An antibody Fv against the phospholipase A2 homolog Ts-R6

The starting design was an antibody Fv modelled on basic phospholipase A2 homolog Ts-R6, from the pit viper Trimeresurus stejnegeri.

Target: HLLQLRKMIKKMTNKEPILSYGKYGCNCGMAGRGQPVDGTDRCCSIHNCCYGKVNGCSPKWDYYTYSEENGDIVCEEKHPCKDVCECDKAVATCFRDNLDTYKKRNIFHPKSSCVKVSTPC

Starting design: VH: QVQLVQSGAEVKKPGASVKVSCKASGYEFLVLNIHWVRQAPGQGLEWMGYINPKSGKTNYHQNFKDRVTMTRDTSISTAYMELSRLRSDDTAVYYCARLLEFYDVPIGFDPWGQGTTVTVSS VL: DIVMSQSPSSLSASVGDRVTITCKSSQSLSKNGKIPYLLAWYQQKPGKSPKLLIYWADVRASGVPDRFSGSGSGTDFTLTISSLQPEDFATYYCQQTYDGTTFGQGTKLEIK

A model of the two together, with the target as the first chain:
């Protein structure tokens, strides 16, 4: 669920998720629009592809089950929507791992300047 | 803390114009749309339109399309709503509000400005 | 425009009562079940700005007490207050954000 994604992003990055990641670069907050501008945007590109592979669950609306163990996110193994949870865990972790190159100005990146990606996921 | 602070109350005569300001603080002004909603005395909430602060692009409700202009000044993080050719039934409290959204999914208006009372009397 | 119809227009109740307010849309507020129902609830006290209570039909906004809950799907939505407190006497509005933005006409909740 998008609420769970928001919580994971806040946990892993300590940034406000809506404003920091909801519209970042070319790929965050929407279906992929083009070539990622940096590592953070690439996290979103991968996340969009991850959601596209999910079957049987609505990634934005269905709840999954997860726990927090020693600063890690652990998705419930038997949950029907585990695959969505793994997508969300991966992007939140990816955002943390790319904080060193995160640029506030990329929130405002002109979407019209995004280069269309020639290869799908 | 995130806030929207509006300009003060206005008293106008029929046929005049009013321009209400809405200054944003505590978040990045360009990221989310600013909407305008009015409320006549004892009445419900009426949506007027929005502005995208980054592009300046607007979308007006058809009832106001001929008389409303929404603008912004990005250097001072301020949105404006101007209503022209005022009538007595334009007497209302005018609110600005920020539309929260996540992954292009609308959440709702949070926060709202404190409101600006506009009184139109002959 | 999507029409939002609230019921009742006004309601008298006592502290401790369970209250239900309904909101009906002229068309579904979701696309193919792929997105949340784009329905929000607001509380407005006299002389104050509206305050977001519930979004996506059933999600409480931050800082909203557990006694407030939302439910519904398709075109029919409900705001429930499980045990009224003195501070809950206000006017309540539903809002759709599926196609443009439309508010219900409001429900005034008064002390009995």
């Amino acid at each position: 669920h998008l609420l769970q994604l928001r919580k994971m992003i806040k946990k892993m990055t300590n940034k406000e998720p809506i404003l920091s990641y909801g519209k970042y670069g070319c790929n965050c907050g929407m279906a992929g629009r083009g070539q990622p501008v940096d590592g953070t945007d690439r996290c979103c590109s991968i996340h969009n592809c991850c959601y596209g592979k999910v079957n049987g669950c609505s990634p934005k609306w269905d709840y999954y089950t997860y726990s927090e163990e020693n600063g890690d996110i652990v998705c419930e193994e038997k949950h029907p929507c585990k695959d969505v949870c793994e997508c969300d865990k991966a992007v939140a972790t990816c955002f943390r791992d790319n904080l060193d190159t995160y640029k506030k100005r990329n929130i405002f990146h002109p979407k019209s300047s995004c280069v269309k990606v020639s290869t799908p996921c | 803390q995130v806030q929207l602070v509006q300009s003060g109350a206005e008293v106008k005569k029929p046929g005049a114009s009013v321009k209400v300001s809405c200054k944003a603080s505590g978040y990045e002004f360009l990221v989310l749309n600013i909407h305008w909603v009015r409320q006549a005395p004892g009445q419900g909430l009426e949506w007027m339109g929005y502005i995208n602060p980054k592009s300046g692009k607007t979308n007006y409700h058809q009832n106001f399309k001929d008389r409303v202009t929404m603008t912004r000044d990005t250097s001072i993080s301020t949105a404006y709503m101007e209503l022209s050719r005022l009538r007595s039934d334009d007497t209302a409290v005018y609110y600005c509000a920020r539309l929260l959204e996540f992954y292009d999914v609308p959440i709702g208006f949070d926060p709202w400005g404190q409101g600006t009372t506009v009184t139109v009397s002959s | 425009d999507i029409v939002m119809s609230q019921s009742p227009s006004s309601l008298s109740a006592s502290v401790g009562d369970r209250v239900t307010i309904t909101c009906k849309s002229s068309q579904s507020l979701s696309k193919n079940g792929k997105i949340p129902y784009l329905l929000a609830w607001y509380q407005q006290k006299p002389g104050k700005s509206p305050k977001l209570l519930i979004y996506w039909a059933d999600v409480r906004a931050s800082g909203v007490p557990d006694r407030f809950s939302g439910s519904g799907s398709g075109t029919d939505f409900t705001l429930t207050i499980s045990s009224l407190q003195p501070e809950d006497f206000a006017t309540y509005y539903c809002q759709q954000t599926y196609d443009g933005t439309t508010f219900g006409q409001g429900t005034k909740l008064e002390i009995k």

All structures and binding effects were model predictions, and experiments might show otherwise. Numbering is sequential along each chain. Binder residues carry VH or VL, and all others belong to the target.

CDR-H3 sat at the centre of the interface. VH Phe102 lay in a hydrophobic patch formed by Leu2, Leu5, Ile18 and Gly22, VH Tyr103 reached His47, and VH Glu101 and VH Asp104 formed salt bridges with Lys23. Alongside, VL covered Leu2, Leu3 and Arg6 on the first helix, and Trp61 in a loop. Each design was made from the best so far, called the reference.

1. VH F102L was combined with VL Y55W and V59F. VH Phe102 had occupied the hydrophobic patch, VL Tyr55 had hydrogen-bonded to Arg6, and VL Val59 had touched Leu3. Judged against the reference, the mutations conferred greatly diminished predicted binding. No reliable pose emerged, so contacts could not identify the cause.

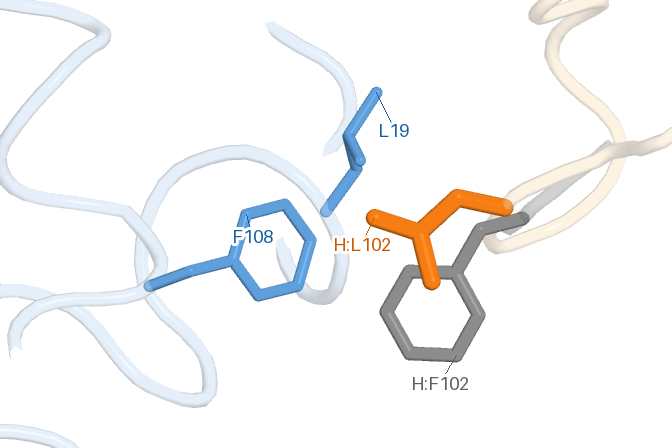
VH F102L with target Leu19 and Phe108, the old binder overlaid on the new pose (old side chain gray, new orange, target blue). These views use one predicted model apiece and draw its polar contacts as dashes; the text goes by what most predictions agree on, which may be fewer bonds.

2. VH E28I, V31I and Y103E came together. VH Glu28 had touched Phe108, VH Val31 had grazed Lys23 and Ile107, and VH Tyr103 had packed against Leu2, Leu5 and Gly29 while hydrogen-bonding to His47 and the Lys60 backbone. Modelled binding diminished sharply, and the pose was uncertain. Placing a carboxylate among leucines was a plausible cause, though not tested alone.

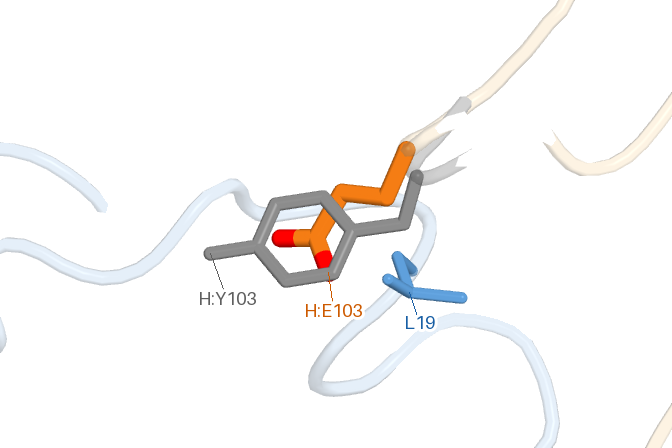
VH Y103E with target Leu19, the old binder overlaid on the new pose.

3. VH E28N and F102L, with VL Y55R, changed residues contacting Phe108, the hydrophobic patch and Arg6, respectively. The set was predicted to be highly detrimental, and gave no dependable pose. As in design 1, both VH 102 and VL 55 had changed, leaving their effects entangled.

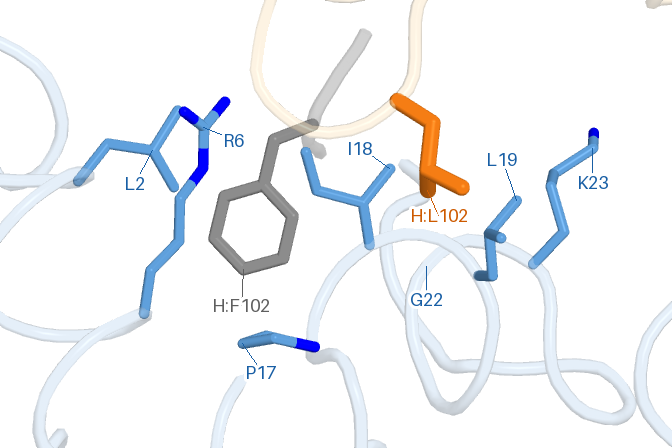
VH F102L with target Leu2, Arg6, Ile18 and Gly22.

4. VH F102W enlarged the ring lying against Leu2, Leu5, Ile18 and Gly22. The variant's predicted affinity increased, and it became the reference. The indole kept those contacts and added Ile9 and Pro17, probably filling the patch more completely in this background.

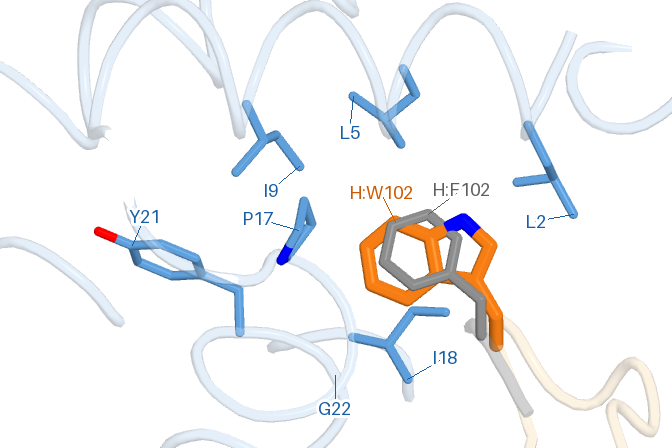
VH F102W with target Leu2, Leu5, Ile9, Pro17 and Ile18.

5. VH L32Y accompanied VL K31R and P36I. VH Leu32 had brushed Lys23, VL Lys31 had lacked a steady partner, and VL Pro36 had rested on Trp61. Computed affinity moved steeply downward. Without a trustworthy pose, no single mutation could be blamed.

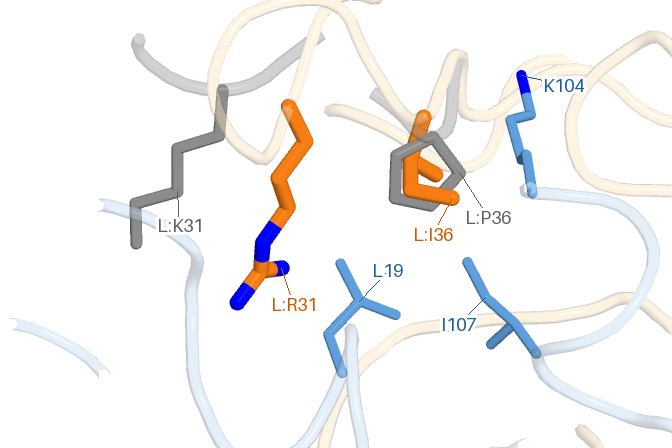
VL P36I and K31R with target Leu19, Lys104 and Ile107, the old binder overlaid on the new pose.

6. VH V31H and E101D joined VL K31R. VH Val31 had grazed Lys23 and Lys111, VH Glu101 had paired with Lys23, and VL Lys31 had been unengaged. Modelled interaction was essentially unaffected, and the reference stood. VH His31 met Phe108, His109 and Lys111 and hydrogen-bonded to the His109 backbone, VH Asp101 kept the salt bridge, and VL Arg31 brushed Trp61. These contacts did not explain the lack of gain.

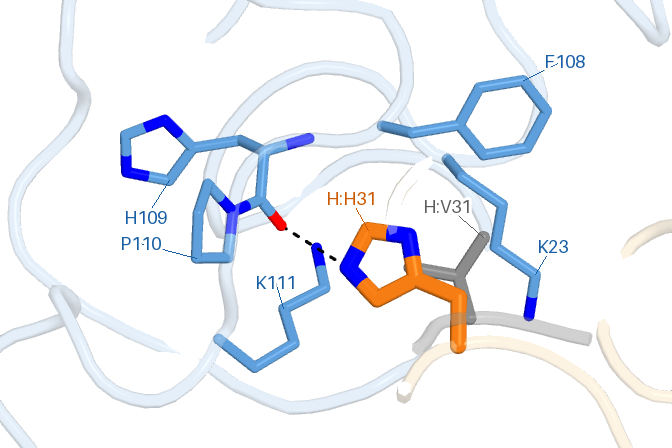
VH V31H with target Phe108, His109 and Lys111.

7. VH W102L and D104N replaced the indole in the hydrophobic patch and an aspartate that by then only skimmed Lys23 and Gly29. Against the reference, the pair conferred much weaker predicted binding, with no settled pose. Every design carrying VH Leu102 had fared badly, suggesting that the patch needed a broad aromatic face, although leucine was never tried alone.

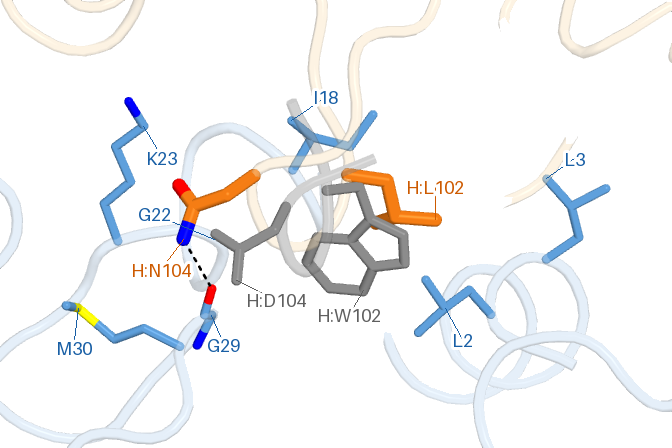
VH W102L and D104N with target Leu2, Ile18, Lys23 and Gly29.

8. VH L32Y alone altered a residue in light contact with Lys23. Computed binding diminished greatly, and the Fv could not be placed reliably. This mutation could therefore have accounted for design 5. Perhaps the bulky ring crowded the neighbouring CDR-H3.

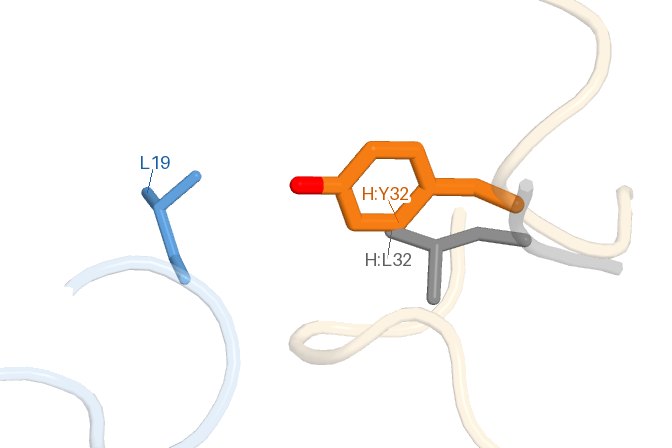
VH L32Y with target Leu19, the old binder overlaid on the new pose.

9. VH V31H and VL K31R were combined with VL D58I. VH Val31 had grazed Lys23 and Lys111, while neither VL residue had made steady contact. The set was predicted to be beneficial and became the reference. VH His31 packed against Lys23 and Phe108 and bonded to the His109 backbone, VL Arg31 lay on Trp61, and VL Ile58 brushed Leu3, though VH Trp102 lost Gly22. Comparison with design 6 suggested that adding VL Ile58, keeping VH Glu101, or both had helped.

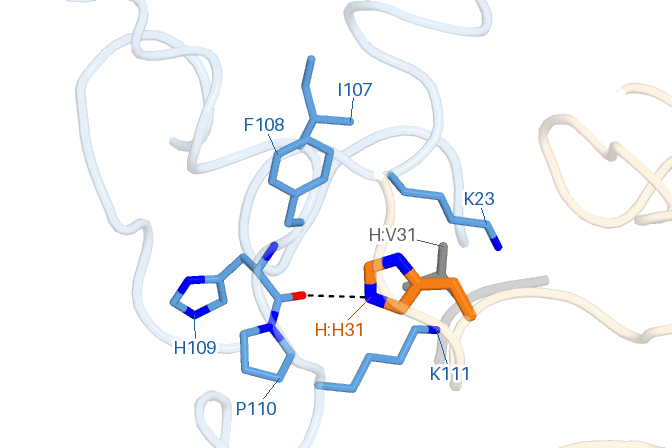
VH V31H with target Lys23, Phe108 and His109.

10. VH E28M and VL R31M neutralised two residues, the first touching Phe108 and Pro110, the second Trp61. The variant's predicted affinity decreased. Both methionines kept those contacts, but VH Glu101 and VH His31 lost Lys23, VH Tyr103 lost its packing with Lys60, and VH Lys54 approached the like-charged Arg33. Poorer electrostatics may have contributed.

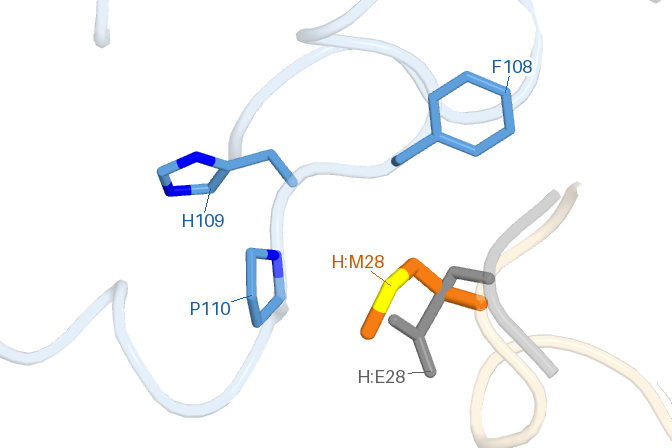
VH E28M with target Phe108, His109 and Pro110.

11. VL P36I alone replaced the proline on Trp61. Modelled affinity moved downward. The isoleucine touched His1 and Trp61, and VH His31 gained a hydrogen bond to Lys111, but the backbone hydrogen bond between VL Ile35 and His1 disappeared. In this background, the rigid proline may have held the loop in position.

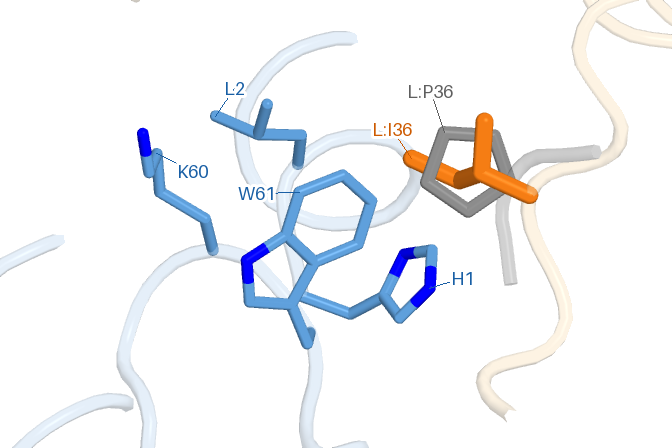
VL P36I with target His1 and Trp61.

12. VH H31N, W102F and Y103W changed the histidine on Lys23, Phe108 and His109, the indole in the patch, and the tyrosine bonded to His47. Predicted interaction was slightly favoured, making this the reference. VH Asn31 touched Lys111, and VH Phe102 met Leu2, Pro17, Ile18 and Gly22. VH Trp103 kept the Lys60 backbone bond and packed against His47 without hydrogen-bonding to it. Shrinking one ring possibly made room for enlarging its neighbour.

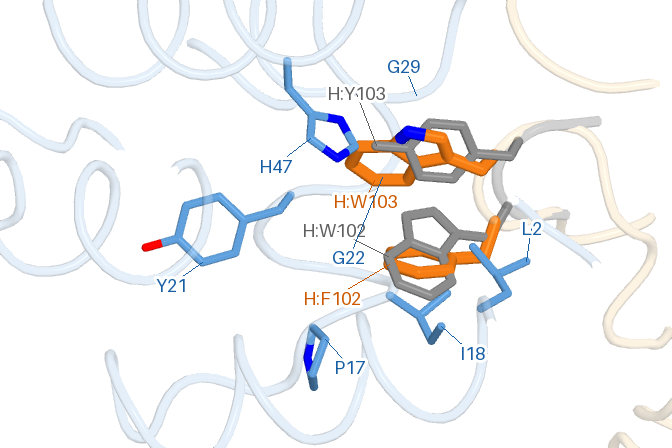
VH Y103W and W102F with target Leu2, Ile18, Gly29 and His47.

13. VH N31H and W103Y came with VL P36I. The asparagine had touched Lys111, the tryptophan Leu2, Leu5, Gly29 and His47, and the proline His1 and Trp61. The mutations conferred improved predicted binding and were carried forward. Hydrogen bonds to His109 and His47 returned, VH Tyr103 reached Tyr51, and VL Ile36 covered Leu2, Leu3 and Trp61. These gains perhaps outweighed losses such as the His1 bond. Only VH Phe102 distinguished this design from design 11, so the preferred ring apparently depended on context.

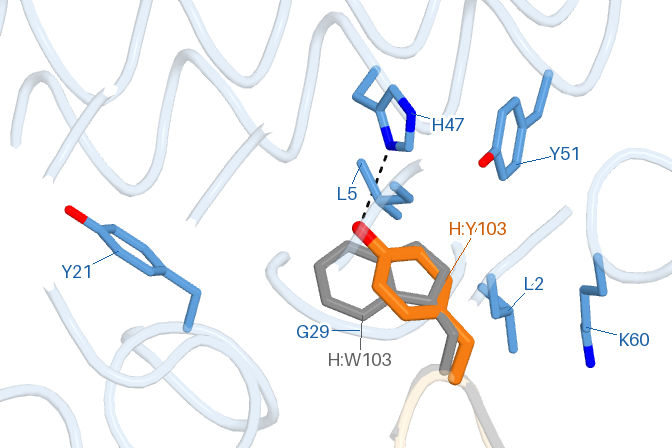
VH W103Y with target His47, Tyr51 and Lys60.

14. VH H31D and VL W56M replaced the histidine on Lys23, Phe108, His109 and Lys111, and a tryptophan on Leu2 and Leu3. Computed binding was slightly enhanced, and the reference was updated. VH Asp31 touched Lys23 and formed a salt bridge with Lys111, while VL Met56 kept Leu3, which VL Val59 also engaged. Charge pairing plausibly offset the lost His109 bond, but neither mutation was isolated.

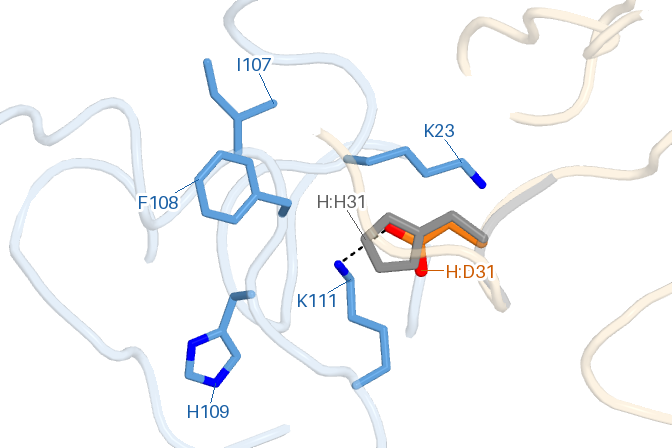
VH H31D with target Lys23, Phe108 and Lys111.

15. VH Y103W accompanied VL R31K and I35E. The tyrosine had bonded to His47 and Lys60, the arginine had touched Trp61, and the isoleucine His1 and Tyr63. The set was predicted to be roughly neutral and was not kept. VH Trp103 gained Gly22 but lost Tyr51 and the His47 hydrogen bond, VL Lys31 retained Trp61, and VL Glu35 kept only Tyr63. Gains and losses may have cancelled.

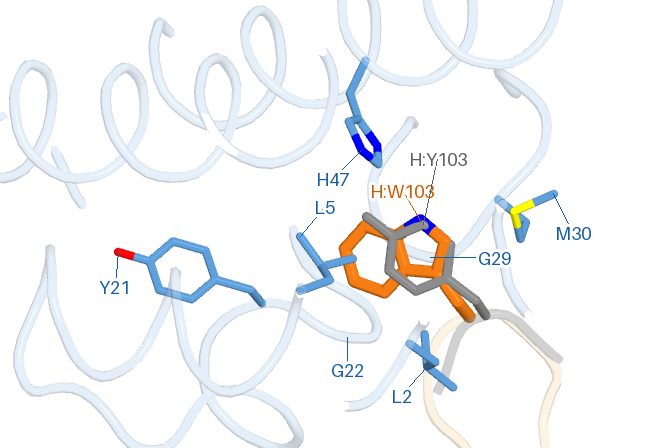
VH Y103W with target Gly22, Gly29, Met30 and His47.

Design 14 was the best overall, with a confidently modelled interface and far better predicted binding than the start. It differed by VH V31D and by VL K31R, P36I, W56M and D58I.

Final design: VH: QVQLVQSGAEVKKPGASVKVSCKASGYEFLDLNIHWVRQAPGQGLEWMGYINPKSGKTNYHQNFKDRVTMTRDTSISTAYMELSRLRSDDTAVYYCARLLEFYDVPIGFDPWGQGTTVTVSS VL: DIVMSQSPSSLSASVGDRVTITCKSSQSLSRNGKIIYLLAWYQQKPGKSPKLLIYMAIVRASGVPDRFSGSGSGTDFTLTISSLQPEDFATYYCQQTYDGTTFGQGTKLEIK

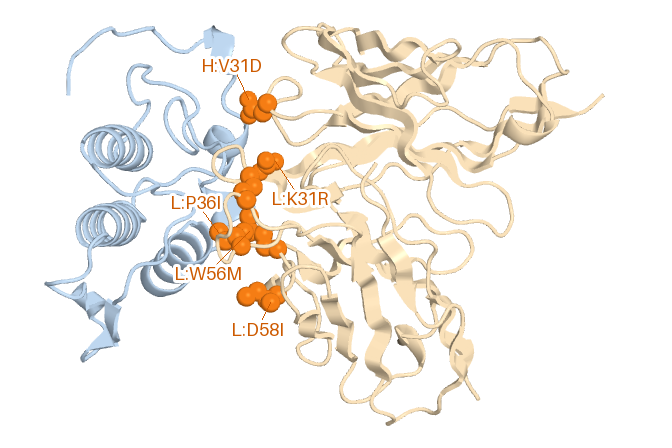
The final complex, with the target pale blue, the binder pale orange and side chains differing from the start as orange spheres.

For this target, the predictions favoured an aromatic pair in CDR-H3: phenylalanine or tryptophan at VH 102 against Leu2 and Ile18, and tyrosine at VH 103 reaching His47, with tryptophan tolerated. Around that core they favoured acids facing lysines, with VH Glu101 at Lys23 and VH Asp31 at Lys111, where histidine also served. The best VL placed Arg31 of that chain against Trp61 and nonpolar side chains at positions 36, 56, 58 and 59 around Leu3, although its mutations succeeded only in combinations and VL Ile36 hurt when introduced alone. The clearest thing to avoid was tyrosine at VH 32. On evidence from combined mutations, the predictions also disfavoured leucine at VH 102, glutamate at VH 103, and replacing VH Glu28 or VL Tyr55.